Minibinder variants against 3-methyl-2-oxobutanoate hydroxymethyltransferase

The target is 3-methyl-2-oxobutanoate hydroxymethyltransferase from Bacteroidota.

Target sequence: MTRLLLLLALCISSVATGQESEEVAVKKAIDTFFEGFHKGDTVLMKSVMMGKFITQTAHKNKEGKDVLTTDDSSTLLKAIGERKSDQKWDERLLDYSIKVDGNMANAWTPYEFWYNDNFNHCGVNSFQLFNDNGQWKIIYLIDTRKKAGCQD

Starting binder sequence: MSEKEIKKIKIGFELKEEVKTILDNMSDGSDPFEAVLVRNRLSNIIEFAKKTGVGPSFKEFMGEEFYKEVMEKLK

This is the structural model for those sequences.
């Protein structure tokens, strides 16, 4: 009984340490992406992006209809690079739920978007990532956007 | 009508439908990030129409009222 519990504890610690290490690396890639987003630094954003990829937003249009908007990451990068100095785009990530399987990962990140220090909307980012020669890079992003039902 | 002219008309129509989709998908307009993305998408469409010589067909298919609406979004 005692020896079995010690072996299970060691296995759990080993798995948790390994999973935690990759989850930290994935979190770092996402944090780097948003550091670039906040600073208007498209070079920093590109450092954690795997080339050009699809971005999507699932939301309601002005008539309350469910719509899916599809873009690519070059449109996002252009918007960030063209951001004026009097525009503060502040995406605040509230949590990270990260899953890793070998060289693939995903992340579920609830967020609030603040514009010039005022709350604008909330949602969730859903990231897909690939480990490119030891570096986690984003390969897909979809988010939701809503003004109601936001939480602290 | 030549094949080149038919191709321009088809491209102009496709660009008009893309613009309509972008505008129909917009939220209530209170998202400044969405506003920048929409402006950039519309600007890219206008630039493409100018570069490829489909601009007259594109504006013609949009009509004056719809074209004015799009140009206001680009301000």
């Amino acid at each position: 009984m005692t020896r079995l519990l010690l072996l299970l504890a060691l296995c759990i610690s080993s798995v948790a340490t390994g999973q935690e290490s990759e989850e930290v690396a994935v979190k770092k890639a996402i944090d780097t992406f948003f550091e670039g987003f906040h600073k208007g630094d498209t070079v920093l954003m590109k450092s954690v992006m795997m080339g050009k990829f699809i971005t999507q937003t699932a939301h309601k249009n002005k008539e309350g209809k469910d719509v899916l908007t599809t873009d690519d990451s070059s449109t996002l990068l252009k918007a960030i690079g063209e951001r004026k100095s009097d525009q503060k785009w502040d995406e605040r990530l509230l949590d990270y739920s990260i899953k890793v399987d070998g060289n693939m990962a995903n992340a579920w990140t609830p967020y609030e978007f603040w514009y010039n220090d005022n709350f604008n909307h909330c949602g969730v980012n859903s990231f897909q990532l690939f480990n490119d020669n030891g570096q986690w890079k984003i390969i897909y992003l979809i988010d939701t956007r809503k003004k109601a039902g936001c939480q602290d | 009508m030549s094949e080149k002219e038919i191709k321009k008309i088809k491209i102009g129509f496709e660009l008009k439908e893309e613009v309509k989709t972008i505008l129909d998908n917009m939220s209530d307009g209170s998202d400044p990030f969405e506003a920048v993305l929409v402006r950039n998408r519309l600007s890219n469409i206008i630039e493409f129409a100018k570069k490829t010589g489909v601009g007259p067909s594109f504006k013609e298919f949009m009509g004056e009222e719809f074209y004015k609406e799009v140009m206001e979004k680009l301000k």

All structures here are generated by a model, and all effects on binding are predicted from them rather than measured.

1. Problem: The starting binder is the first incumbent, the design to beat. How do Phe33 to Met and Arg41 to Ala, both in its second helix, affect it? Solution: The pair is predicted to be very harmful. Phe33 lies against the target's Phe37, Leu76, Trp89, Phe113 and Arg145, and Arg41 forms a salt bridge with target Asp71. The variant cannot be placed reliably on the target. Losing both an aromatic ring and a charge pair could explain this, though their shares cannot be separated.

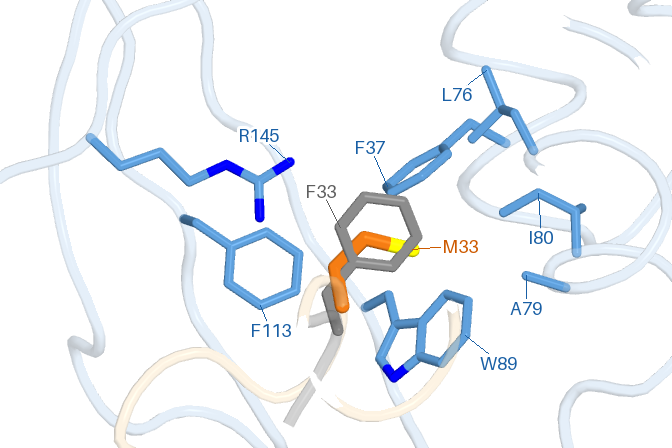
Phe33 to Met, laid onto the incumbent's pose near target Phe37, Trp89 and Phe113, with the old side chain gray, the new one orange and target residues blue. These views use one predicted model apiece and draw its polar contacts as dashes; the text goes by what most predictions agree on, which may be fewer bonds.

2. Problem: What follows from Asn25 to Leu, at the end of the binder's first helix, with Pro32 to Leu, at the start of its second? Solution: Computed binding goes down sharply, and no dependable bound arrangement emerges. In the incumbent, Asn25 makes a backbone hydrogen bond to target His59 and touches Val67, while Pro32 rests on target Tyr115. Leucine has neither asparagine's polarity nor proline's rigid ring, so either mutation might disturb the fit.

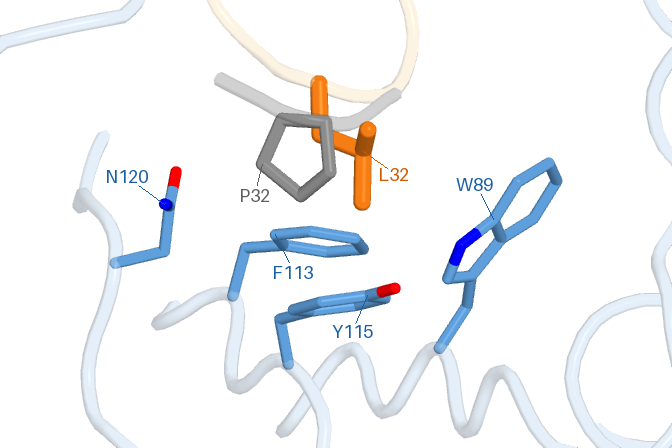
Pro32 to Leu, superimposed on the incumbent's pose beside target Phe113 and Tyr115.

3. Problem: What does Arg41 to Lys do on its own? Solution: It is predicted to improve binding, and the variant becomes the incumbent. Lysine keeps the packing and salt bridge with target Asp71 and also meets Thr75, while binder Pro32 gains contact with target Phe113. The slimmer side chain may settle in more easily while supplying the same charge.

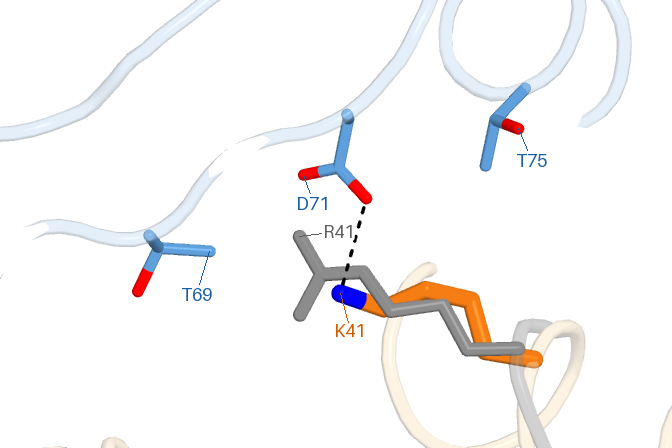
Arg41 to Lys, with target Thr69, Asp71 and Thr75.

4. Problem: How does the binder respond to Ile11 to Leu and Lys16 to Tyr in its first helix? Solution: The pair is predicted to be neutral, and the incumbent stays. Neither position has a lasting contact with the target before or after, which probably explains the indifference.

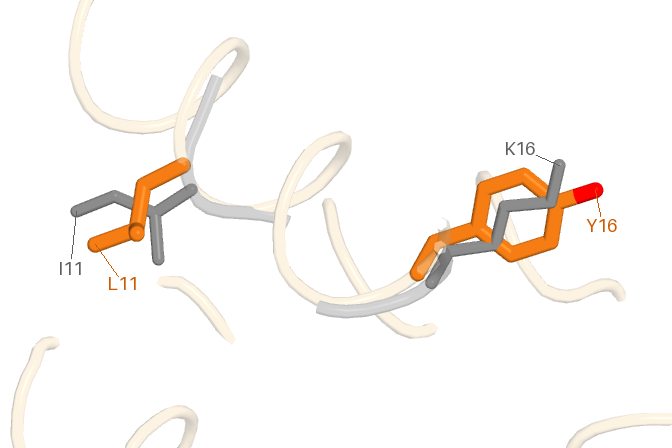
Ile11 to Leu and Lys16 to Tyr, with no target residue near enough to draw.

5. Problem: What happens with Asp31 to Lys, in the loop before the binder's second helix, and Val36 to Ala, within that helix? Solution: The combination is predicted to be strongly deleterious. Asp31 has a salt bridge with target Arg145, and Val36 sits against target Ala79 and Trp89, whereas the variant finds no convincing placement. A positive lysine facing arginine suggests repulsion, although this trial alone cannot exclude the smaller side chain at 36 as a cause.

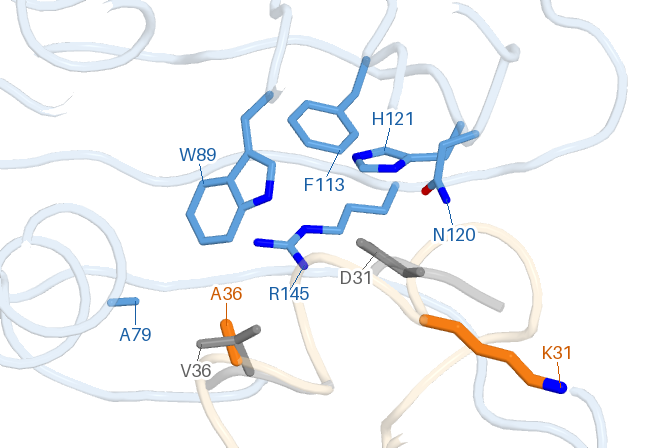
Asp31 to Lys and Val36 to Ala, with target Ala79, Trp89 and Arg145.

6. Problem: How do Phe33 to Ile and Asn40 to Val, both in the second helix, compare with the incumbent? Solution: The variant is superior by the score, and both mutations are carried forward. The incumbent's Phe33 touches target Phe37, Leu76 and Trp89; isoleucine touches Phe37, Trp89 and Phe113, so this aromatic patch stays covered. Position 40 trades a hydrogen bond to target Glu82 for packing against Thr75, Lys78 and Ala79, and binder Arg39 now forms a salt bridge with Glu82. Broader nonpolar contact with the target's helix may be the reason, but neither mutation is tested alone.

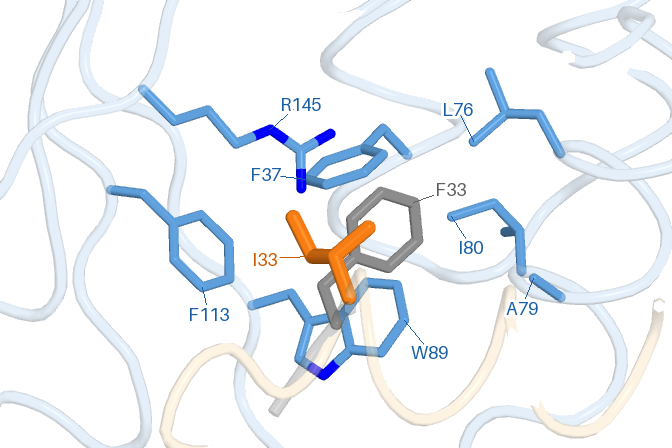
Phe33 to Ile among target Phe37, Leu76, Trp89 and Phe113.

7. Problem: What is the effect of Ile6 to Glu, in the first helix, together with Val36 to Ala? Solution: Computed binding goes up, and both join the incumbent. Position 6 has no stable target contact in either form. Ala36 keeps target Trp89 but lets go of Ala79, and binder Leu37 shifts from target Ala79 to Leu76. The helix may seat a little differently, though the contacts do not show which mutation helps. Since alanine is acceptable here, Asp31 to Lys is the likelier culprit in trial 5.

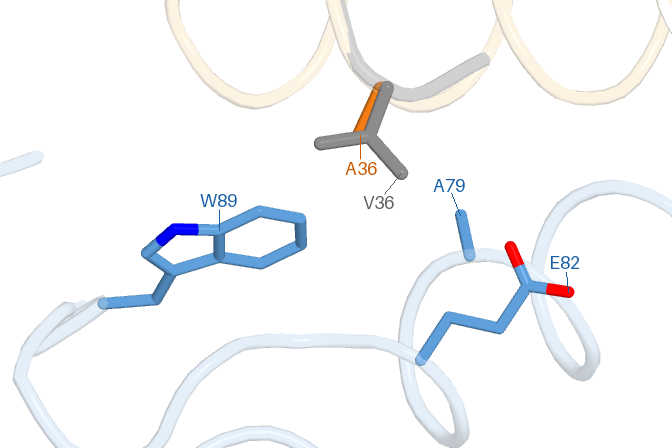
Val36 to Ala, with target Ala79, Glu82 and Trp89.

8. Problem: How does the design fare with Ser30 to Asp in the loop and Val40 to Tyr in the second helix? Solution: These mutations are predicted to impair binding and are dropped. Position 30 retains its backbone hydrogen bond to target Asn120 but loses the hydrogen bond to Lys147. Tyr40 keeps target Lys78 and Ala79 and leaves Thr75 to pack and hydrogen bond with Glu82, while binder Asn44 loses its bond to Lys78. The ring may be too bulky here, or the loop may miss its serine.

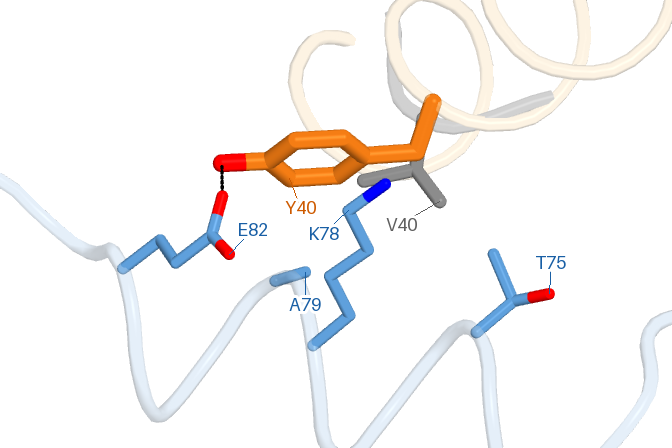
Val40 to Tyr, with target Thr75, Lys78, Ala79 and Glu82.

9. Problem: What comes of Ala36 to Phe and Leu37 to Asp, neighbors in the second helix? Solution: The variant is inferior by the score. Phe36 leaves target Trp89 for Lys78, Ala79 and Glu82. Asp37 keeps target Thr75, loses Leu76 and brings a negative charge close to Asp71. Binder Pro32 gains target Trp89, but binder Val40, Lys41 and Asn44 all give up contacts. Both crowding and charge repulsion are plausible causes.

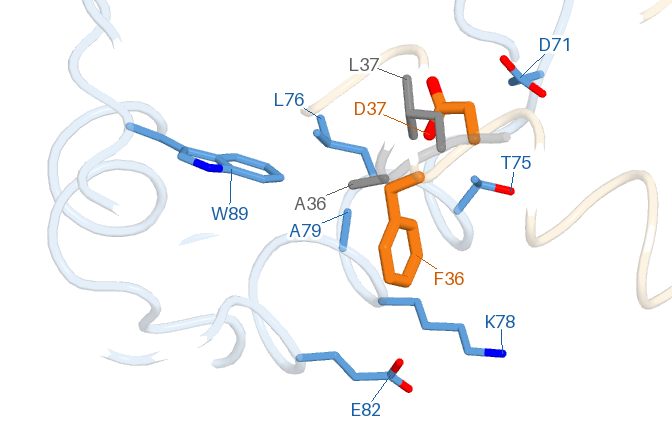
Ala36 to Phe and Leu37 to Asp, with target Asp71, Leu76, Ala79 and Trp89.

10. Problem: What does Ala36 to Gly do by itself? Solution: It is predicted to be harmless but brings no gain, so alanine stays. Glycine gives up the contact with target Trp89 and only grazes Ala79, and binder Asn44 loses its hydrogen bond to target Lys78. Apparently neither that bond nor the alanine methyl group contributes much.

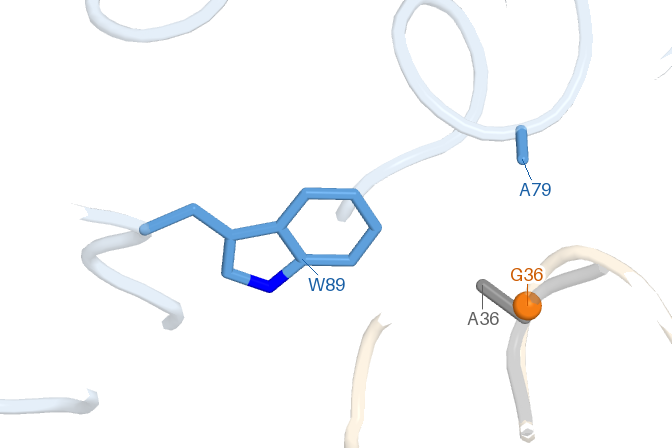
Ala36 to Gly, with target Ala79 and Trp89.

11. Problem: How does the single mutation Pro32 to Val turn out? Solution: It is predicted to impair binding severely. Proline nestles against target Phe113 and Tyr115, and with valine the bound position becomes uncertain. Valine is nonpolar and similar in size, so the ring itself probably matters, by fitting the aromatic surfaces or fixing the backbone where the helix begins. Loss of proline could also account for trial 2.

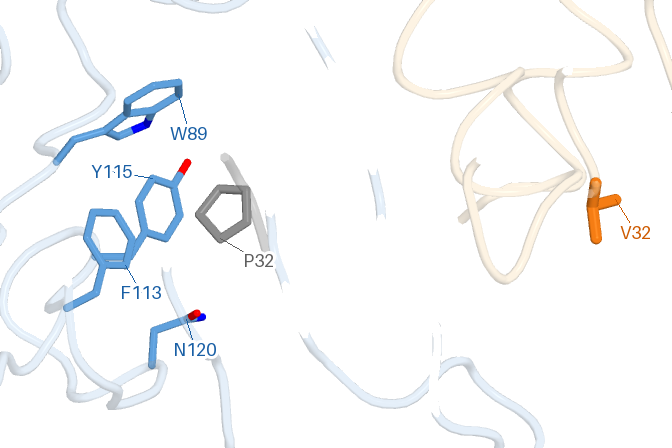
Pro32 to Val, laid onto the incumbent's pose near target Phe113 and Tyr115.

12. Problem: What results from Met26 to Thr and Asp28 to Gln in the binder's loop? Solution: Computed binding is about level, and neither is kept. Thr26 preserves the backbone-to-backbone hydrogen bond with target Lys62 and adds another bond to it. Gln28 leans on Lys62, where aspartate only brushed target Lys62 and Lys147. Binder Ser30 switches to a backbone hydrogen bond with Lys147. Extra contacts with a flexible lysine may be worth little.

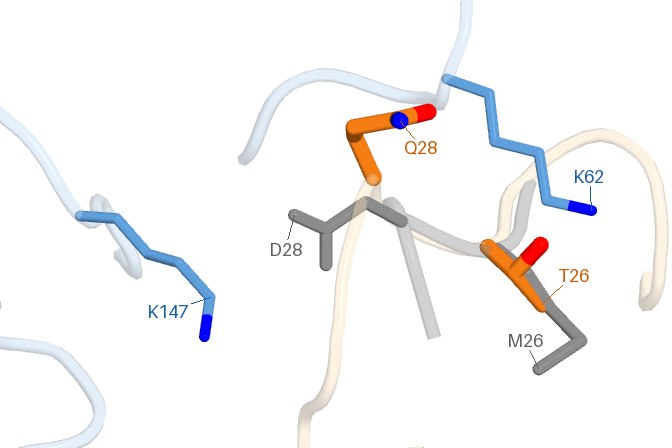
Met26 to Thr and Asp28 to Gln, with target Lys62 and Lys147.

13. Problem: What about Asp28 to Glu, which lengthens the side chain and keeps its charge? Solution: This is predicted to be neutral, leaving the incumbent in place. Like glutamine, glutamate reaches target Lys62, and binder Ser30 makes the same switch at target Lys147. Position 28 seems tolerant of these polar residues, charged or not.

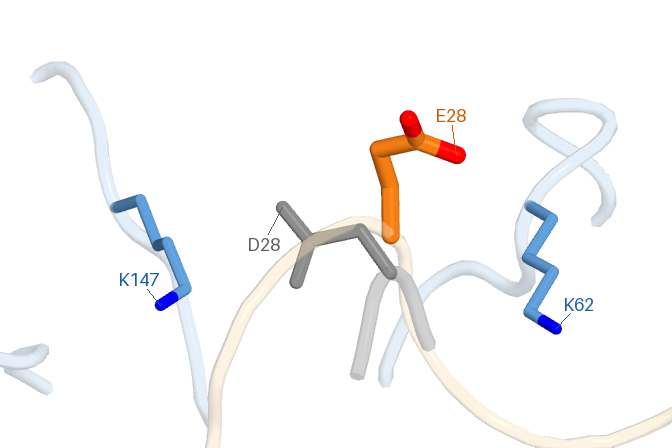
Asp28 to Glu, with target Lys62 and Lys147.

14. Problem: How do Asn25 to Lys and Asp31 to Trp, at opposite ends of the loop, affect the binder? Solution: The variant is far inferior by the score. Trp31 spreads over target His121, Arg145, Lys146 and Lys147 but cannot form the salt bridge. Lys25 loses target His59 and Val67, and the backbone bonds from binder Asp24 and Met26 to target Asn61 and Lys62 disappear. New contacts from binder Pro32 to target Asn120 and binder Glu34 to target Arg145 do not compensate. Added bulk seems a poor substitute for specific polar pairings, though either mutation could be responsible.

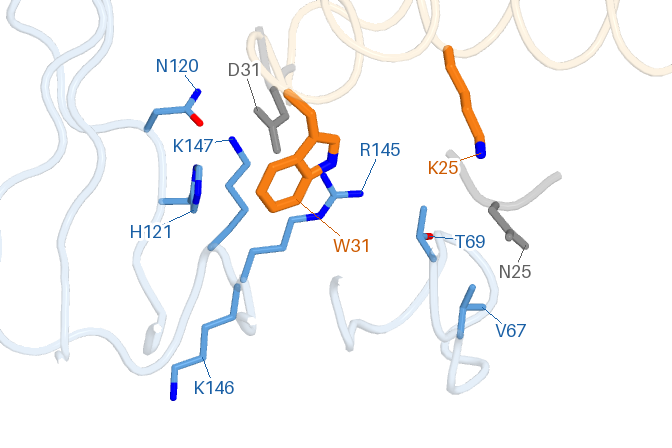
Asn25 to Lys and Asp31 to Trp, with target Val67, His121, Arg145 and Lys147.

15. Problem: What follows from Asp31 to Gln in the loop and Arg39 to Asp in the second helix? Solution: Computed binding goes down steeply, with no trustworthy model of the complex. The mutations remove the charges that pair with target Arg145 and Glu82, respectively, and Asp39 might repel Glu82. Every replacement of Asp31 has fared very poorly, which suggests its salt bridge matters, although each came with a second mutation.

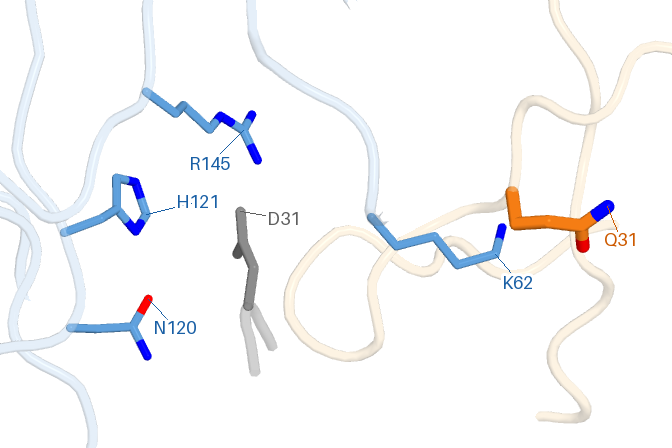
Asp31 to Gln, superimposed on the incumbent's pose near target Asn120, His121 and Arg145.

16. Problem: How does Ser27 to Lys, in the loop, perform alongside Pro32 to Trp? Solution: The pair is predicted to be harmful and is set aside. Ser27 only skims target His59 through Lys62, whereas Lys27 forms a backbone-to-backbone hydrogen bond with Lys62. Trp32 holds on to target Tyr115 but loses Phe113. Given trial 11, losing proline is the likely cost; aromatic contact or the new bond may explain why the drop is smaller here.

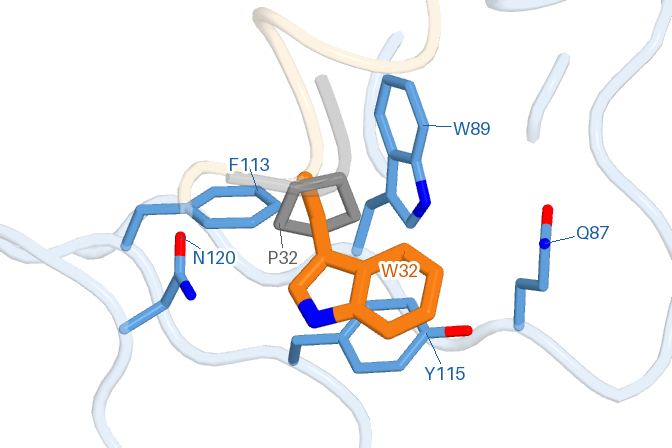
Pro32 to Trp, with target Trp89, Phe113 and Tyr115.

17. Problem: What do Asn44 to Thr, in the second helix, and Met71 to Lys, in the fourth, do to the binder? Solution: Computed binding is essentially unchanged, and the incumbent stands. Threonine drops the hydrogen bond to target Lys78, and binder position 71 has no persistent target contact either way. As in trial 10, that bond looks dispensable.

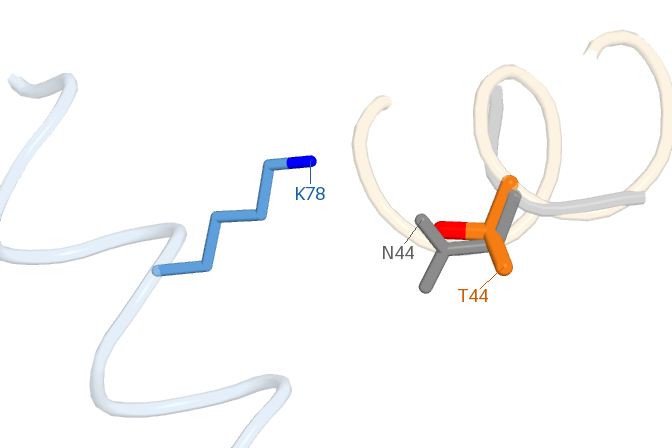
Asn44 to Thr, with target Lys78.

18. Problem: What is the effect of Phe66 to Ile in the binder's fourth helix? Solution: It is predicted to be beneficial and enters the incumbent. Neither residue is in regular contact with the target, so the contacts do not explain the gain. An effect on the binder's own packing is possible.

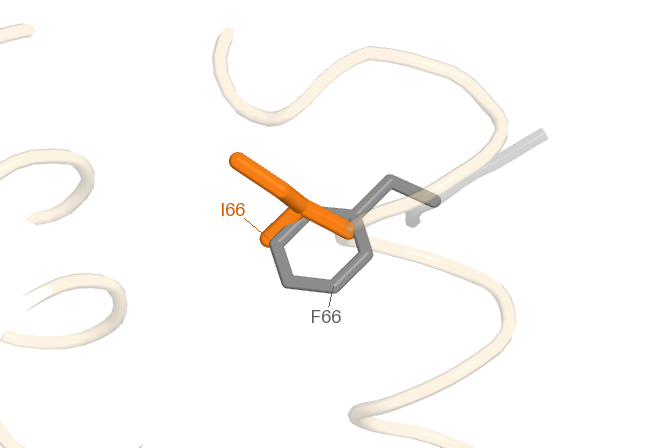
Phe66 to Ile, with no target residue near enough to draw.

The best design overall is that of trial 18, carrying Ile6 to Glu, Phe33 to Ile, Val36 to Ala, Asn40 to Val, Arg41 to Lys and Phe66 to Ile. It is far superior to the start by the score, and its interface is predicted with confidence.

Final binder sequence: MSEKEEKKIKIGFELKEEVKTILDNMSDGSDPIEAALVRVKLSNIIEFAKKTGVGPSFKEFMGEEIYKEVMEKLK

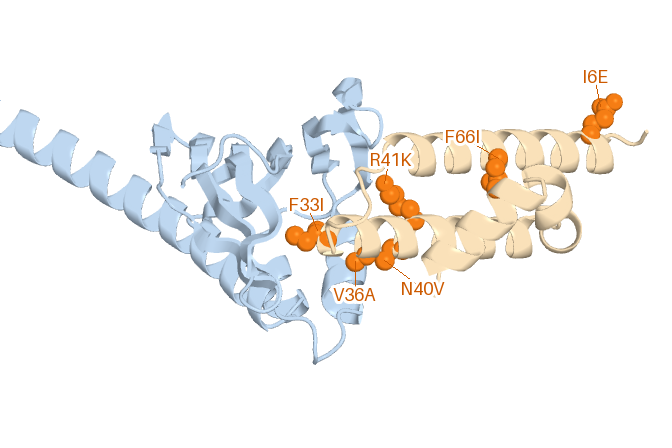
The whole final complex, with the target pale blue, the binder pale orange and side chains that differ from the start as orange spheres.

Against this target, the predictions favor a binder helix with compact nonpolar side chains: proline at 32 against target Phe113 and Tyr115, isoleucine at 33 among Phe37, Trp89 and Phe113, a small residue at 36 by Trp89, and leucine at 37 and valine at 40 along the target helix spanning Thr75 to Ala79. They favor complementary charges on either side, with binder Asp31 facing target Arg145 and binder Lys41 facing target Asp71. They also favor keeping the backbone hydrogen bonds from binder residues 23 to 26 to target His59, Asn61 and Lys62, and from binder Ser30 to target Asn120. The side chains at binder positions 26, 28 and 44 appear to allow some freedom. The clearest thing to avoid is replacing Pro32. On the less direct evidence of paired mutations, the predictions also disfavor replacing Asp31 or Asn25, removing the charge at 41, placing acids at 37 or 39, and putting large aromatic rings at 36 or 40.